Researcher: The target is a SiaC family regulatory phosphoprotein domain-containing protein from Crocinitomicaceae, possibly just one domain of it. The site is mainly a helical face, with the N-terminal strand alongside. The binder is a nanobody, numbered sequentially rather than by an antibody scheme.

Target sequence: MSVNIEASIKTPAINMSETDGSISIKGISIPEDPHEFYGPLIQAISEYKTTPAERTALNLHLEYFNTSSTLIIRNLIKELHGIKTKTELVVNWFFESDDEDMKEAGEEFALLFADIKFNVTPVDSFA

Starting nanobody: QVQLQESGGGLVQAGGSLRLSCAGSGRFSDLKLTAWFRQAPGKEREFVSSITRSLGIKVYRDSVKGRFTIARDNAANAVYLQMNSLKPEDTAVYYCAAMGYNFRFDYWGQGTQVTVSS

Predicted complex (target, then binder):
Amino acid sequence: MSVNIEASIKTPAINMSETDGSISIKGISIPEDPHEFYGPLIQAISEYKTTPAERTALNLHLEYFNTSSTLIIRNLIKELHGIKTKTELVVNWFFESDDEDMKEAGEEFALLFADIKFNVTPVDSFA
Amino acid sequence: QVQLQESGGGLVQAGGSLRLSCAGSGRFSDLKLTAWFRQAPGKEREFVSSITRSLGIKVYRDSVKGRFTIARDNAANAVYLQMNSLKPEDTAVYYCAAMGYNFRFDYWGQGTQVTVSS
Repeated sequence: MSVNIEASIKTPAINMSETDGSISIKGISIPEDPHEFYGPLIQAISEYKTTPAERTALNLHLEYFNTSSTLIIRNLIKELHGIKTKTELVVNWFFESDDEDMKEAGEEFALLFADIKFNVTPVDSFA
Repeated sequence: QVQLQESGGGLVQAGGSLRLSCAGSGRFSDLKLTAWFRQAPGKEREFVSSITRSLGIKVYRDSVKGRFTIARDNAANAVYLQMNSLKPEDTAVYYCAAMGYNFRFDYWGQGTQVTVSS
């Protein structure tokens, strides 16, 4: 199973490959209906958890996100935390080098999930 | 309250087609993701396909991709599964399910039997 959703002005690109154990969320996350937008990804992760790949990477390149997206992102990481004994799990939180708010957000998530390999990594640009 | 009722199951020969329908009632129109699951005797229930209400995002189990098509009619509060090129391995009880606000499939129909003979 794979999930592939193109980015929009208000919603990030979503790319998930069950075979590769890769989940990518990239762009701006201010969906009008966050439950509807993220539902397919959450469902796909639930199916993935039964037979996960040997290695699992969640890669986040968020330019901006709102409070409702914060709760969903926390839930996504928590679901993956539940299978950390079945897969080599890494979370990669990328931030643009001049974006201190996004860096701090990543550090807060990293503290919340201190027993997961959680990298907060600067990049020059997401583009 | 949400209620789901499947229909359209039956006996069909391999290579044949069936169309399943899921009629939703009550507050079904408030729910954002509807899916088909199936369960063969002695096996765990497995995901088949899903569709979002407004965004039109569709997901398929790999083994049915290209053979099955999910569709939604919001005016009718209905979700359909067109199943083509059916195989004996597709024999199962097919369930319609809807995702609740907690991101879990809390609402389930009674199921409809699909039997594919060789």

Modeller: All structures and outcomes here come from computation, not experiment. Each mutant is compared with the parent, meaning the best design so far.

Researcher: Binder L33 in CDR1 rests on target G39 and P40, and binder I57 in CDR2 on target I5 and P40. How does the L33F, I57F mutant bind compared with the parent?

Modeller: Far more weakly, by prediction, with no reliable placement on the target. Rings may be too bulky here, though neither substitution can be blamed alone.

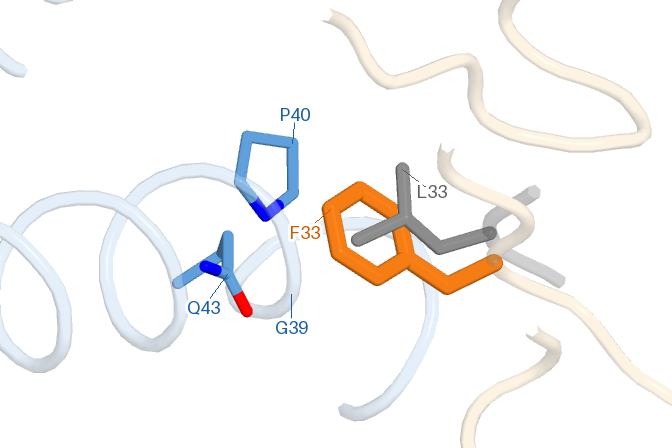
L33F near target G39, P40 and Q43, with the old side chain gray, the new one orange and target residues blue. Each close-up shows one of several predicted models, with close polar atoms joined by dashes; the text counts only contacts that most of the models share.

Researcher: Binder V59 in CDR2 touches target M1. Would you expect V59Q to destabilise the complex?

Modeller: Yes, severely; the predicted binding mode becomes uncertain. A longer, polar side chain probably suits that methionine less than valine does.

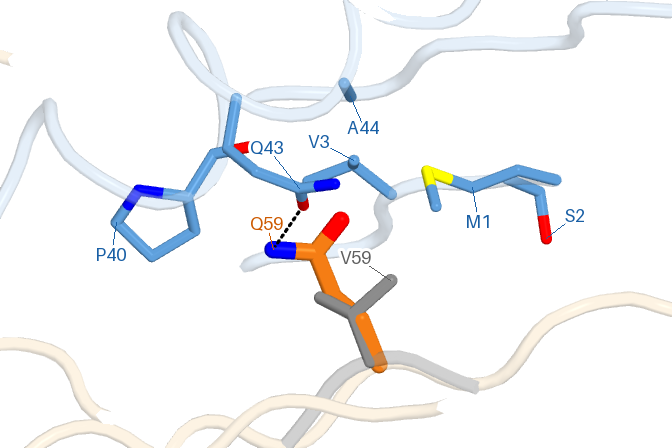
V59Q with target M1, S2, V3, P40, Q43 and A44.

Researcher: Binder T52 in CDR2 sits against target E36 and P40. Is T52Y a gain, a loss or neutral?

Modeller: A large predicted loss, without a dependable docking. Tyrosine probably cannot fit so close to the helix.

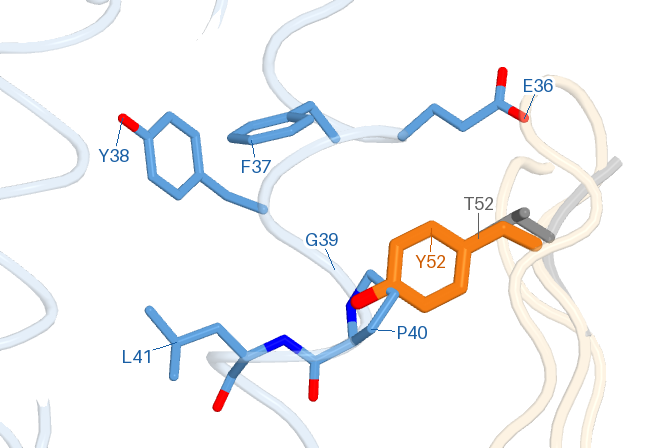
T52Y laid onto the parent's pose, with target E36 through L41.

Researcher: Binder F105 in CDR3 lies against target Q43. Does binding get better or worse with F105E?

Modeller: Much worse, most likely, and the model settles on no convincing complex. Glutamate may be a poor replacement for a nonpolar cover over the glutamine.

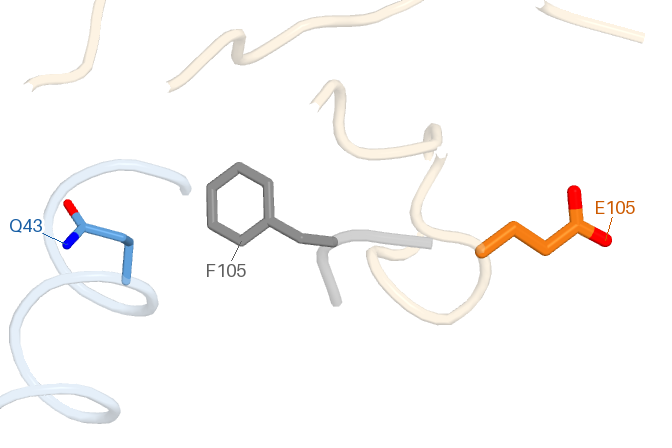
F105E laid onto the parent's pose, with target Q43.

Researcher: In CDR3, binder M99 touches target H35, and binder F103 touches target H35, G39 and I42. Does M99T with F103Y improve, impair or maintain binding?

Modeller: It likely impairs it greatly, leaving the pose in doubt. Both substitutions add hydroxyls to a nonpolar contact, and either could be responsible.

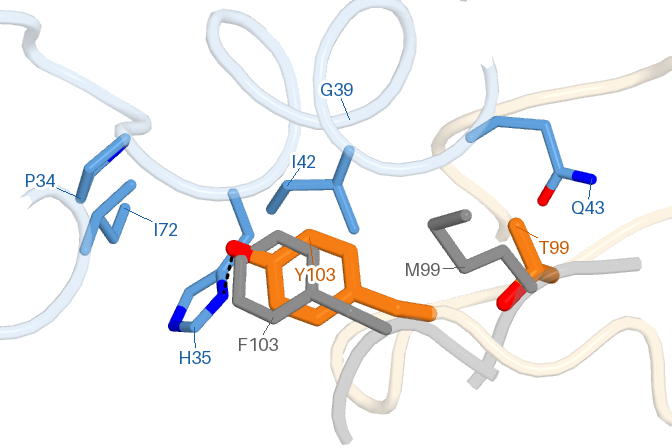
F103Y and M99T with target P34, H35, G39, I42, Q43 and I72.

Researcher: Binder Y101 in CDR3 only grazes target H35, while binder F105 covers target Q43. Does the Y101V, F105L mutant hold on as well as before?

Modeller: Yes, and it is predicted to hold better. V101 makes a backbone hydrogen bond to target H35, L105 keeps the Q43 contact, and binder M99 now reaches target G39. Smaller side chains may let the loop settle closer, though the credit cannot be divided. This becomes the parent.

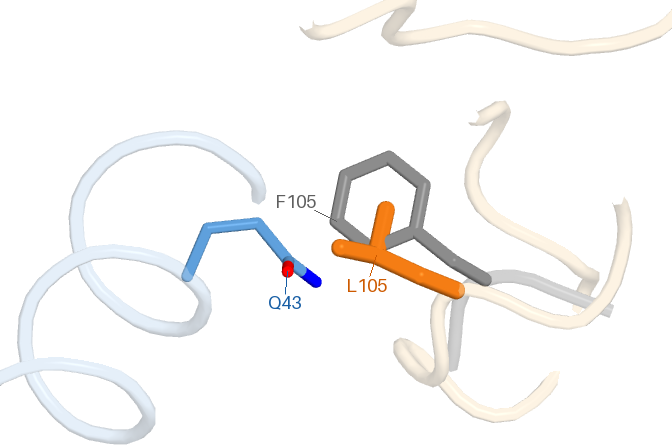
F105L with target Q43.

Researcher: Binder L105 now meets target Q43. How does the L105A mutant compare?

Modeller: It is expected to bind far more weakly, and its position is unresolved. With the glutamate result, this suggests that 105 needs a nonpolar side chain long enough to reach Q43.

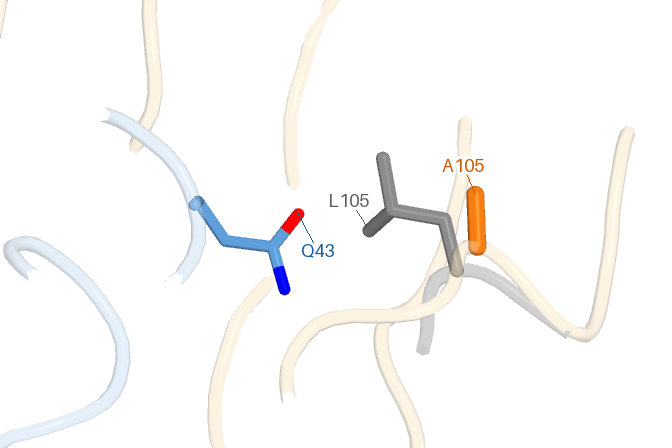
L105A laid onto the parent's pose, with target Q43.

Researcher: In this parent, binder L33 contacts target G39, P40 and Q43. Would L33V destabilise the complex?

Modeller: Yes, markedly, in the prediction. Valine retains only G39, so it is probably too short to span this stretch of helix.

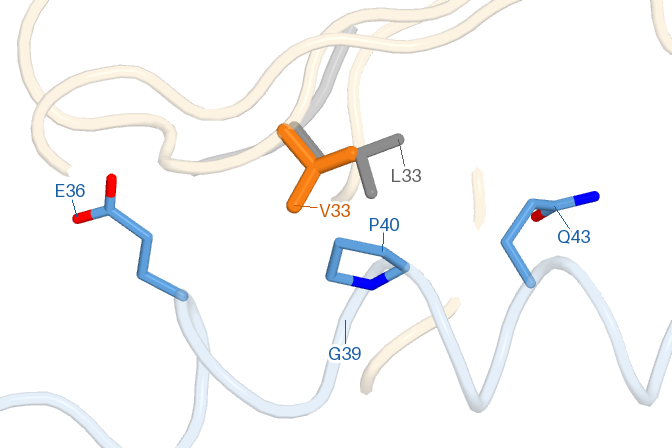
L33V with target E36, G39, P40 and Q43.

Researcher: Binder G100 in CDR3 makes a backbone hydrogen bond to target H35. Is G100L a gain, a loss or neutral?

Modeller: A heavy computed loss, with no trustworthy pose. The loop may need glycine's flexibility, or lack room for a side chain.

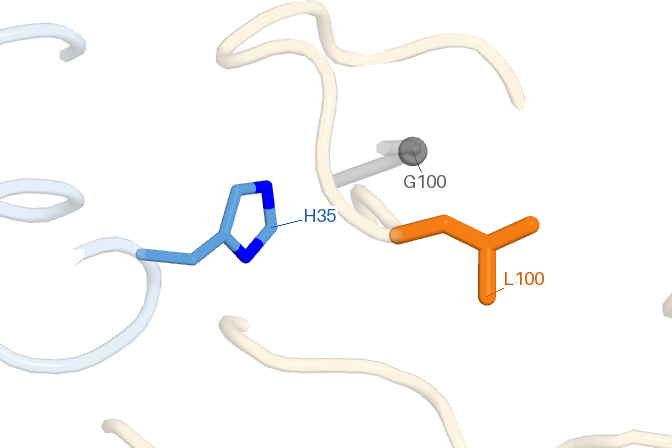
G100L laid onto the parent's pose, with target H35.

Researcher: Binder M99 lies along target H35 and G39. Is binding better or worse with M99I?

Modeller: Far worse, most likely; the nanobody finds no clear seat. Isoleucine, like the earlier threonine, branches near the backbone, so methionine's slender reach may be what matters.

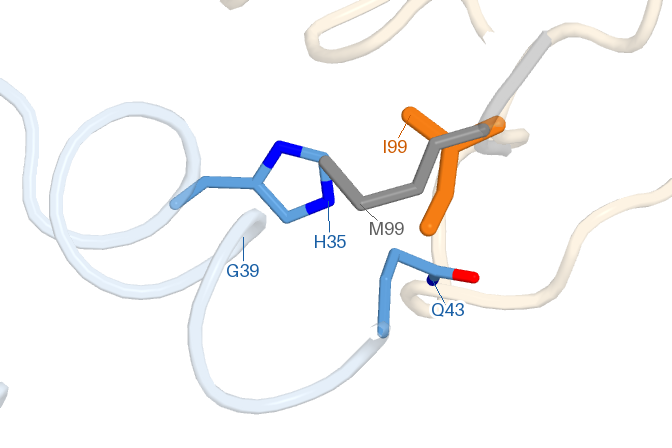
M99I laid onto the parent's pose, with target H35, G39 and Q43.

Researcher: Binder S50 in CDR2 has no consistent contact with the target. Does S50M improve, impair or maintain binding?

Modeller: It likely improves it. Methionine reaches target P40 and Q43, apparently filling space that serine leaves empty. It is carried forward into the parent.

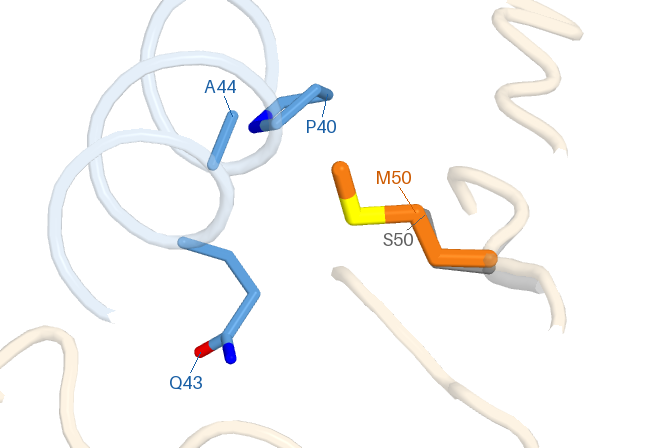
S50M with target P40, Q43 and A44.

Researcher: Binder L55 in CDR2 leans on target E36 and F37 and has a backbone hydrogen bond to E36. Binder V101 has its own to target H35. Does the L55K, V101K mutant hold on as well?

Modeller: No, much less well, by prediction. K55 keeps the backbone bond but loses the packing, K101 hardly meets H35, and binder I57 leaves target P40. Binder K32 gains packing against target D33 and binder S54 a hydrogen bond to target E36, but these seem not to compensate. Neither lysine forms a salt bridge, and their effects cannot be separated.

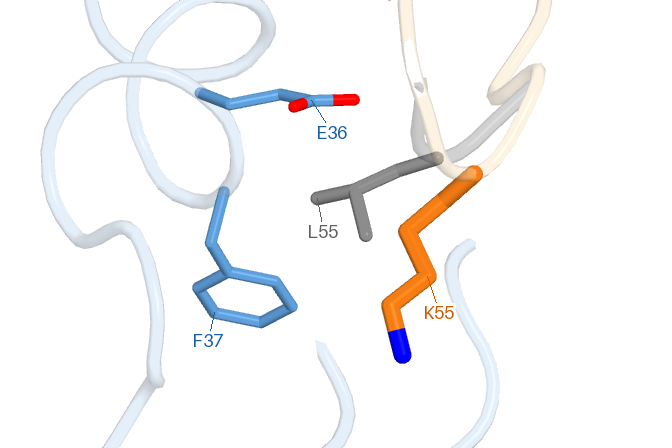
L55K with target E36 and F37.

Researcher: Binder K32 in CDR1 forms a salt bridge with target D33 and touches target E36. How does the K32L mutant bind?

Modeller: More tightly, according to the model. Leucine nestles against target H35 and E36. Binder R53 now forms salt bridges with target D33 and E36, and binder S54 adds a hydrogen bond to E36, although binder G100 and V101 lose their backbone bonds to H35. Removing lysine may free the acidic patch for arginine. This is the new parent.

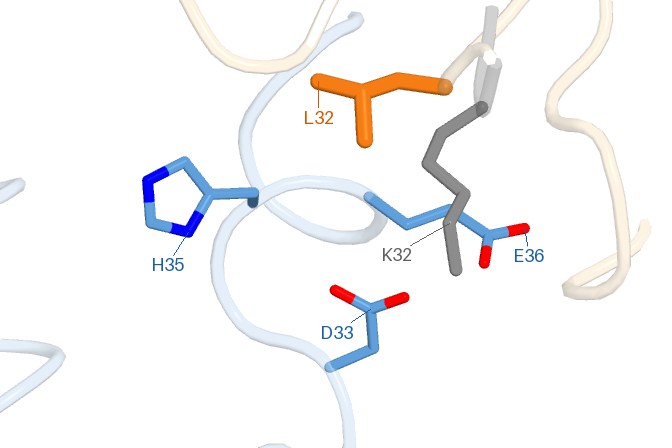
K32L with target D33, H35 and E36.

Researcher: Binder S54 in CDR2 hydrogen-bonds to target E36 through both backbone and side chain. Would S54N destabilise the complex?

Modeller: No, stability likely stays about the same. Asparagine keeps only the backbone bond, suggesting the other adds little. The parent retains serine.

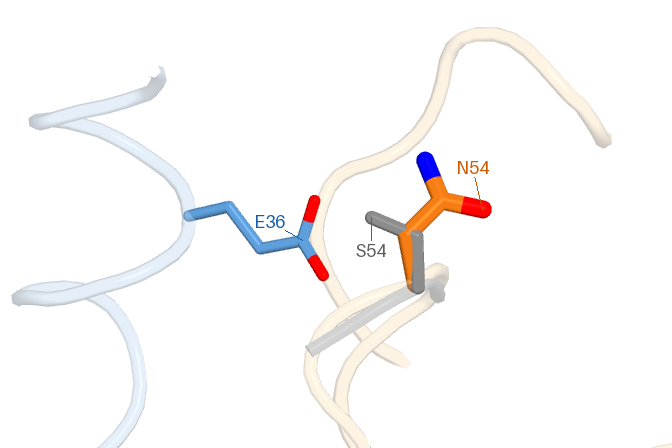
S54N with target E36.

Researcher: Binder L32 touches target H35 and E36, and binder L55 target E36 and F37. Is L32M with L55M a gain, a loss or neutral?

Modeller: A predicted loss. M55 preserves leucine's contacts, but M32 misses H35, binder L33 leaves target G39, and binder R53 loses its salt bridges. That hints at position 32, though no mutant isolates it.

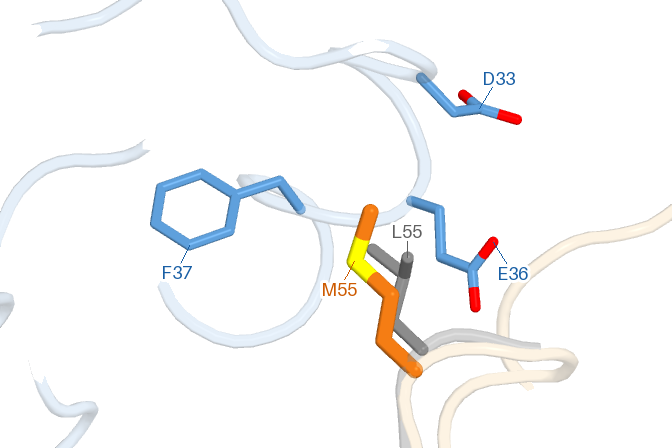
L55M with target D33, E36 and F37.

Researcher: Which design is best overall?

Modeller: The one carrying K32L, S50M, Y101V and F105L. It is predicted to bind far better than the start, with a confidently modelled interface.

Its sequence is: QVQLQESGGGLVQAGGSLRLSCAGSGRFSDLLLTAWFRQAPGKEREFVSMITRSLGIKVYRDSVKGRFTIARDNAANAVYLQMNSLKPEDTAVYYCAAMGVNFRLDYWGQGTQVTVSS

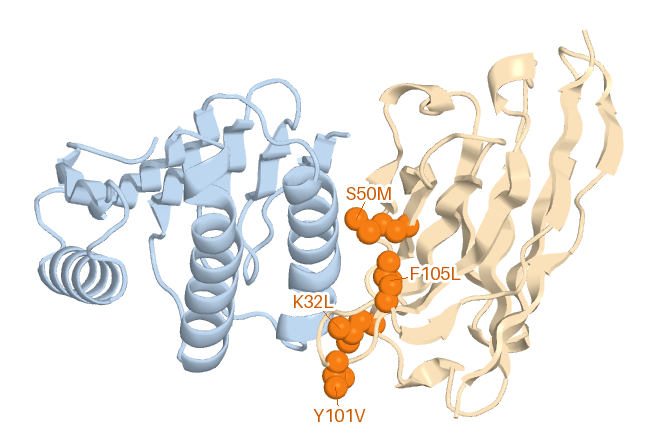
The final complex, with the target pale blue, the binder pale orange and the side chains that differ from the start as orange spheres.

Researcher: What does this target want from a binder?

Modeller: The predictions favor closely fitted nonpolar side chains along the target helix from H35 to Q43: leucine at binder 32, 33 and 105, methionine at 50 and 99, and phenylalanine at 103. Binder L55, I57 and V59 extend that cover across target F37 and the N-terminal strand. Target D33 and E36 pair with binder R53, while the backbone of binder 53 to 55 also bonds to E36.

They favor keeping binder T52 and G100 small, and tolerate serine or asparagine at 54. They disfavor shortening 33 or 105, branching near the backbone at 99, and polar or charged replacements at the nonpolar contacts, even beside the target's acidic residues.